# Design review: a nanobody against a Geobacteraceae PIN domain protein

The starting design is a 113-residue nanobody that sits against a helical surface and nearby loops of its target, a PIN domain-containing protein from Geobacteraceae. All structures and binding effects here are computed predictions, not measurements.

Target: MKLWLLDADVIIKLLEIDVFDKLVDMHDLHVASTVVFEVKHYKRDGRKILVDFRAQYIDSGRVTETFATADEMQEVLKRLPPLRRQSIHAGETESLAVLVRQEELTICTFDSAAIKTLPFLDVTERAVSAERLLRTSGLTLSPGYKLDPRLSEEYFKSNIEQGLREFVYSHSG

Starting design: QVQLVESGGGLVQPGRSLRLSCAASGYNISSSLVAWYRQAPGKQRELVASILSSGLSAYADSVKGRFTISRDNGKNTVYLQMNSLKPEDTAVYYCNVAIGDYWGQGTQVTVSS

Numbering runs sequentially along each chain and follows no antibody scheme. In the binder's CDR2, L52 rests against target T124, E125 and L164, while S53 hydrogen-bonds to target E125. Binder L56 lies on target E161, and binder A58 meets target L164, R165 and V168. From the framework, L47 covers target F167, V168 and H171, pairing backbones with H171, and E46 touches target S172.

Each trial modifies the working design, the best so far. Substitutions always refer to the binder.

## Trial 1: S31L/L52R/L56D/I99M

A quick pass on S31L/L52R/L56D/I99M suggests that it badly hurts predicted binding. The variant has no reliable pose. CDR1's S31 and CDR3's I99 only graze the target, but both CDR2 leucines are interface residues. Aspartate at 56 could repel target E161, and arginine at 52 brings charge beside target L164, though neither change is isolated.

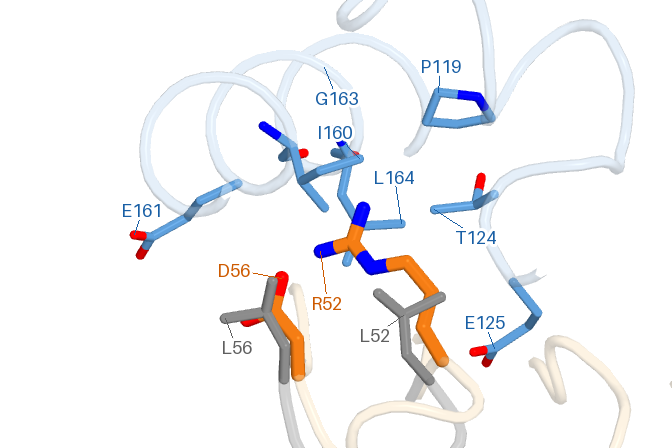
L52R and L56D, laid onto the earlier pose near target T124, E125, E161 and L164, with old side chains gray, new ones orange and target residues blue. In every panel, a dashed line is a polar contact in that particular model; a bond that most other predictions lack is treated as absent in the text.

## Trial 2: L33T

The L33T variant's modelled grip on the target is tighter than before. In CDR1, L33 only brushes target E125 and L164, whereas threonine makes hydrogen bonds to E125, including one involving backbone. A small hydroxyl-bearing residue suits a carboxylate neighbor, which plausibly outweighs binder L52 losing its contact with E125. L33T enters the working design.

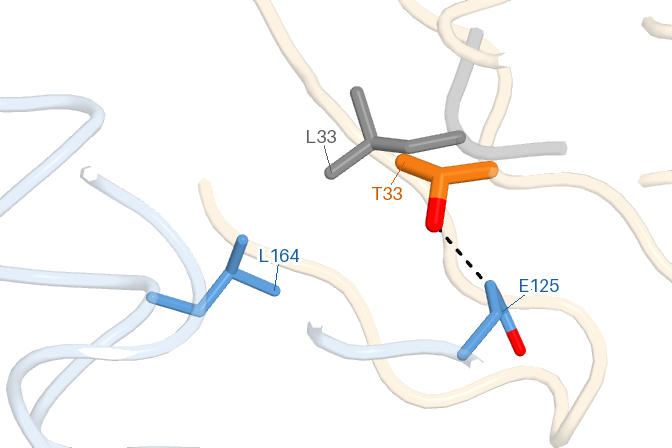
L33T beside target E125 and L164.

## Trial 3: S32R/L56I

With S32R/L56I, predicted affinity rises sharply. Like the serine before it, CDR1's R32 hardly reaches target E125. I56 keeps the contact with target E161 and adds K157, while binder D61 loses contact with target Y169. Branched isoleucine may fit the aliphatic stems of the lysine and glutamate, and arginine may help electrostatically near an acidic loop. Their contributions cannot be separated, and both carry forward.

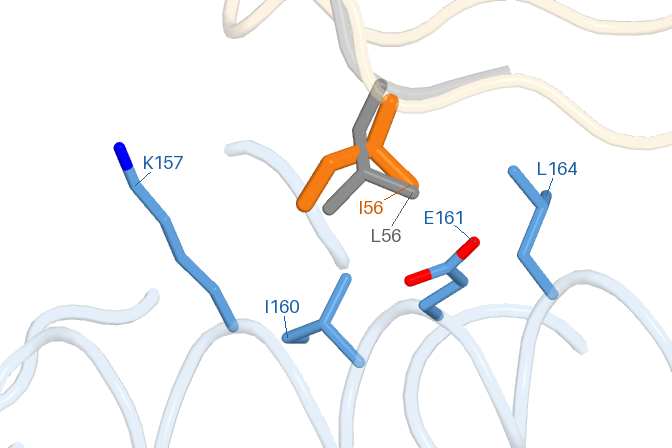
L56I among target K157, I160, E161 and L164.

## Trial 4: I56Q/S57K/A58L/I99Y

The binder bearing I56Q/S57K/A58L/I99Y is predicted to fall far short of the working design. No dependable pose emerges. Glutamine makes position 56 polar, and leucine may crowd the space that A58 occupies against target L164, R165 and V168. S57 and I99 have only marginal contacts to lose. Any of the four could contribute.

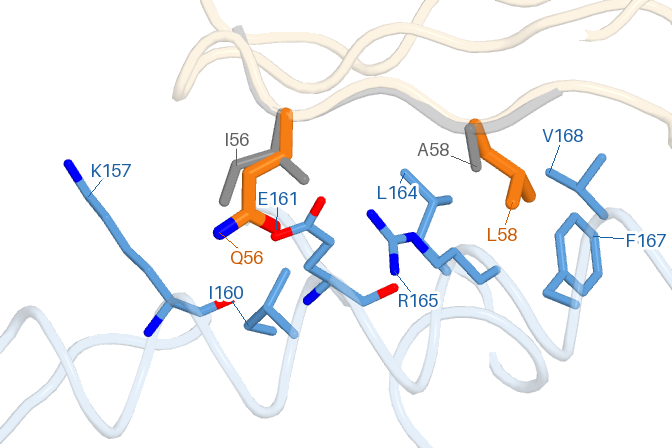
A58L and I56Q, laid onto the earlier pose near target K157, E161, L164, R165 and V168.

## Trial 5: L52K/S53H/I56Q/A58M

At first look, L52K/S53H/I56Q/A58M seems very damaging to predicted binding. Its placement on the target is uncertain. The set replaces the nonpolar contacts of L52 and I56, removes the S53 hydroxyl that bonds to target E125, and enlarges A58. It shares I56Q and a bulkier residue 58 with trial 4, which makes both suspect without proving either responsible.

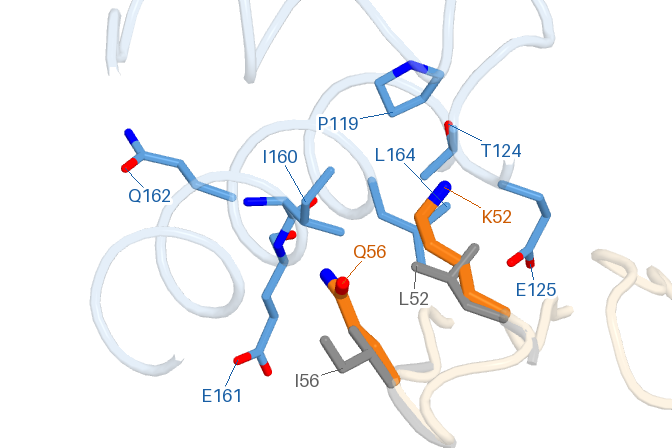
L52K and I56Q, laid onto the earlier pose near target T124, E125, I160, E161 and L164.

## Trial 6: L52E

The L52E variant's computed hold is much looser than before. Leucine rests on target T124 and L164, and with glutamate no convincing pose remains. In this background, where binder T33 and S53 both bond to target E125, a nearby carboxylate may be hard to accommodate.

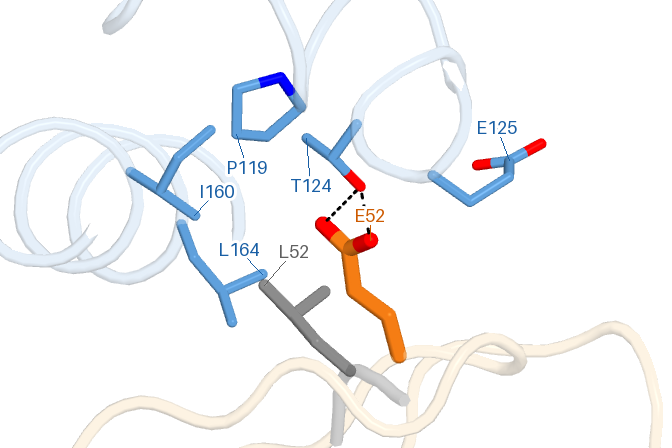
L52E near target T124, E125, I160 and L164.

## Trial 7: S57L/A58D

When S57L/A58D is introduced, predicted affinity falls steeply. The variant cannot be placed with confidence. S57 only skims target E161 and L164, whereas A58 sits directly against the helix. Aspartate there would press a charge toward target L164 and V168, a cost that R165 may not offset. The leucine at 57 could also be at fault.

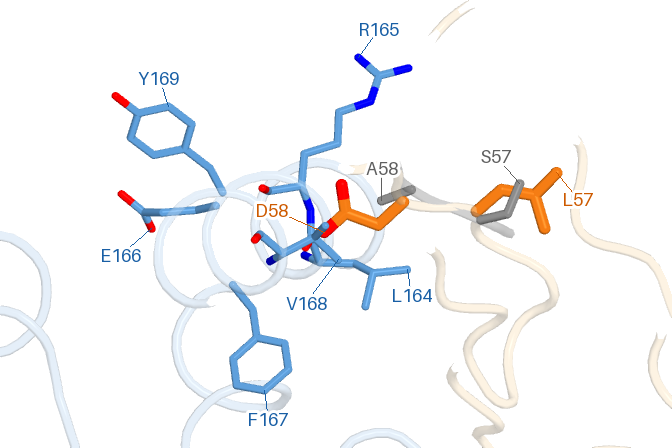
A58D and S57L, laid onto the earlier pose near target L164, R165 and V168.

## Trial 8: I99Y

The binder bearing I99Y performs about like the working design in the prediction. Isoleucine scarcely meets target D122, while the larger tyrosine lies against D122 and F167. The added contact brings no clear benefit, so I99 stays. This also suggests that I99Y alone does not account for trial 4.

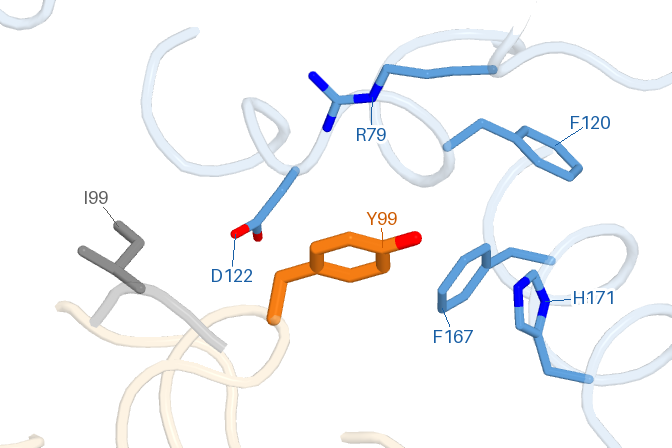
I99Y near target F120, D122 and F167, with the old binder laid onto the new pose.

## Trial 9: R32M/L52V

A quick check of R32M/L52V suggests it is neutral for predicted binding. Methionine, like arginine, only grazes target E125. The shorter valine retains target L164 but gives up T124, and binder I56 gains target I160. Arginine's charge appears dispensable in this setting, although the changes could offset each other. Neither is kept.

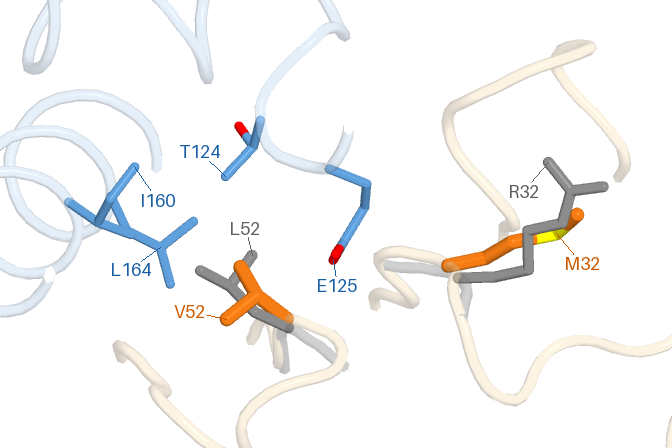
L52V and R32M near target T124, E125, I160 and L164.

## Trial 10: T33L/L52E/Y59S/A98G

The T33L/L52E/Y59S/A98G variant is expected to grip the target more tightly than before. The restored L33 leaves target E125, settles against P119 and F167, and makes a backbone hydrogen bond with D122. E52 hydrogen-bonds to target T124 and trades L164 for I160. Positions 59 and 98 remain peripheral, near target V168 and D122 respectively.

The neighbors rearrange too. Binder R32 forms a salt bridge with target D122, while binder S31 and S53 lean on E125, with S53 losing its hydrogen bonds. L52E is very costly alone in trial 6, so its effect evidently depends on context. The reorganized loops may give its carboxylate a usable partner, but no single substitution can take the credit. All four carry forward.

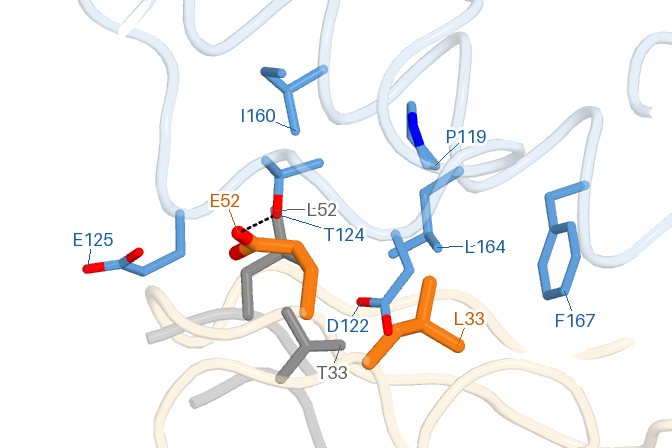
L52E and T33L among target P119, D122, T124, E125, I160 and F167.

## Trial 11: E52L/I56T/S59Y/I99L

Modified by E52L/I56T/S59Y/I99L, the binder loses predicted affinity. L52 regains target L164 but gives up I160 and the hydrogen bond to T124. T56 keeps only target E161, losing K157 and I160. I99 by now lies on target F120, D122 and F167, and leucine keeps these and adds L121. Y59 stays marginal, and binder S53 recovers a hydrogen bond to target E125. The losses at 52 and 56 plausibly outweigh the gains, and the working design stands.

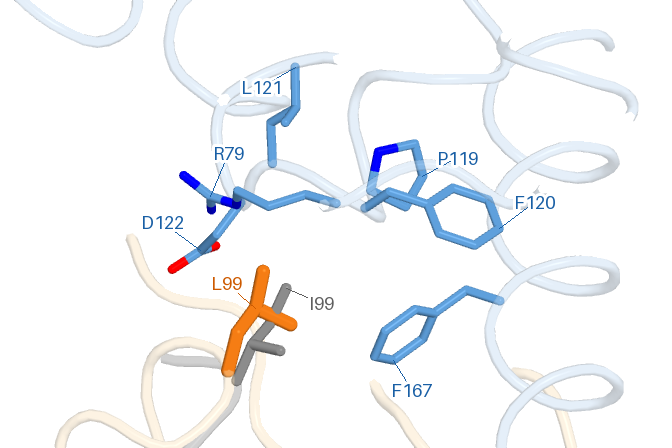
I99L near target F120, L121, D122 and F167.

## Trial 12: S50F/I99V

The binder bearing S50F/I99V is computed to underperform the working design by a wide margin. No trustworthy pose results. CDR2's S50 sits just within reach of target L164, F167 and V168, where a phenyl ring may be too large despite the hydrophobic surroundings. Valine could also weaken position 99's contact with target F120 and F167. The two effects are not separated.

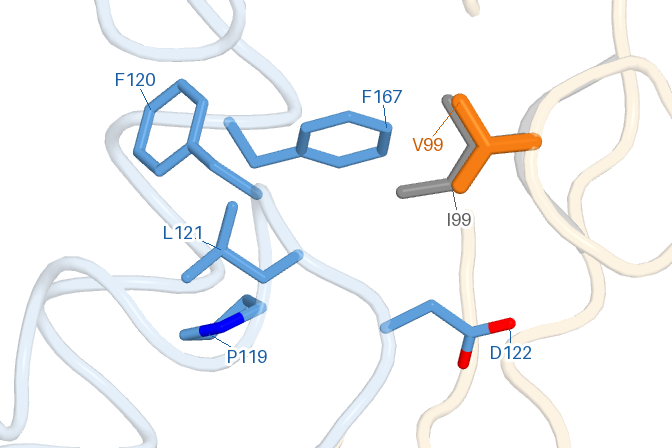
I99V, laid onto the earlier pose near target F120, D122 and F167.

## Trial 13: G98P

On a quick pass, G98P seems to hurt predicted binding. Glycine brushes target D122 and proline brushes F167, so the larger changes lie elsewhere. Binder I99 loses target F120 and F167, and binder E52 loses its packing against T124. Binder L33 gains contact with D122 and L47 a backbone hydrogen bond to S172, without making up the difference. Proline's rigid backbone may keep CDR3 from positioning I99, so glycine stays.

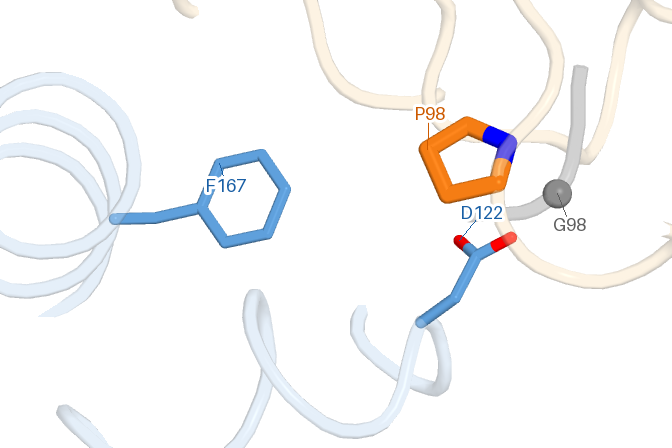
G98P near target D122 and F167.

## Trial 14: I56T

The I56T variant's predicted grip is far looser than before. Isoleucine spans target K157, I160 and E161, but threonine holds no stable contact. The pose shifts, and binder E52 also loses I160. Both residues are beta-branched, so isoleucine's greater nonpolar reach is probably what matters, and it is retained.

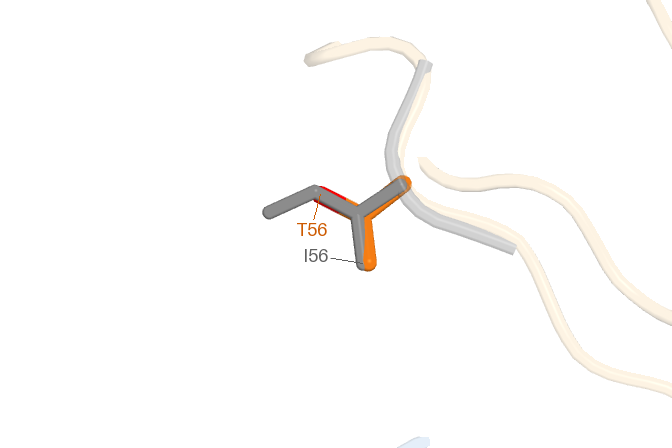
I56T, with the old binder laid onto the new pose and no target residue close enough to draw.

## Trial 15: S53Q

With S53Q in place, modelled affinity falls. Glutamine keeps serine's contact with target E125 and adds hydrogen bonds to D122 and T124. Binder E46 and L47 also gain contacts with target G173 and S172 respectively. However, binder S31 loses E125, and binder E52 loses its packing against T124. The longer side chain may displace its neighbors, though the contacts do not fully explain the decline. S53 stays.

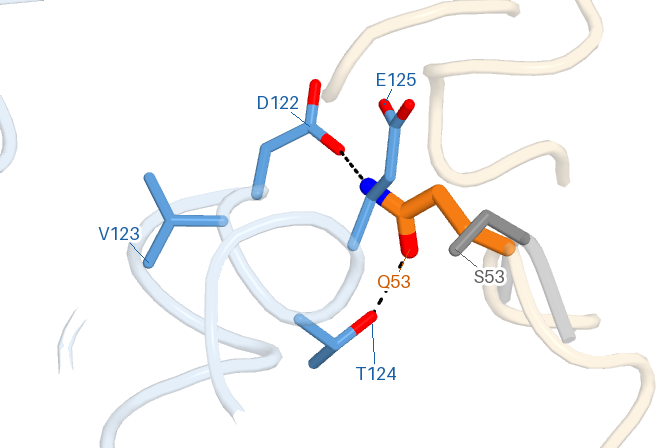
S53Q beside target D122, T124 and E125.

## The final design and what the target wants

The best design comes from trial 10 and carries S32R/L52E/L56I/Y59S/A98G relative to the start. It is predicted to bind far better than the starting design, with a confidently modelled interface.

Final design: QVQLVESGGGLVQPGRSLRLSCAASGYNISSRLVAWYRQAPGKQRELVASIESSGISASADSVKGRFTISRDNGKNTVYLQMNSLKPEDTAVYYCNVGIGDYWGQGTQVTVSS

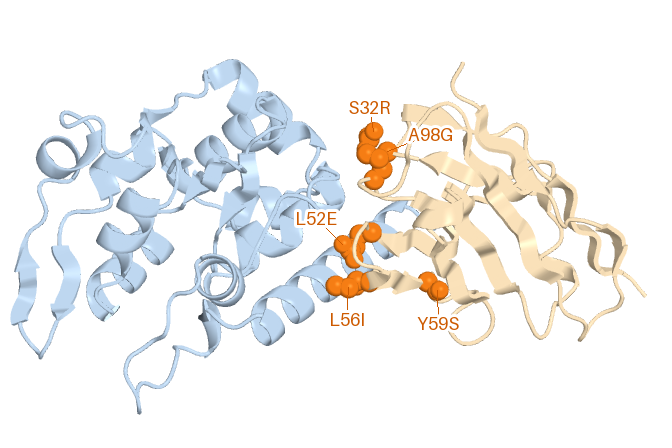
The final complex, with the target pale blue, the binder pale orange and side chains that differ from the start as orange spheres.

The predictions favor nonpolar contact along the target's helices. Binder I56 against target K157, I160 and E161 has the clearest support. Binder L33 meets target P119 and F167, and binder I99 meets F120 and F167. Framework L47 covers target F167, V168 and H171, but is never varied. Small residues look preferable at binder positions 50 and 58, although the larger ones are tested only in combinations.

At the target's D122–E125 loop, the predictions favor a matched set of polar partners: binder R32 for D122, binder E52 for T124, and a compact S53 beside E125. Binder E52 is favored only in company with L33, S59 and G98, so these are best kept together.

The predictions argue against shorter or polar residues at binder position 56, bulk or charge at 58, proline at 98 and glutamine at 53. Added contacts alone do not reliably improve predicted binding, especially when neighboring residues lose theirs.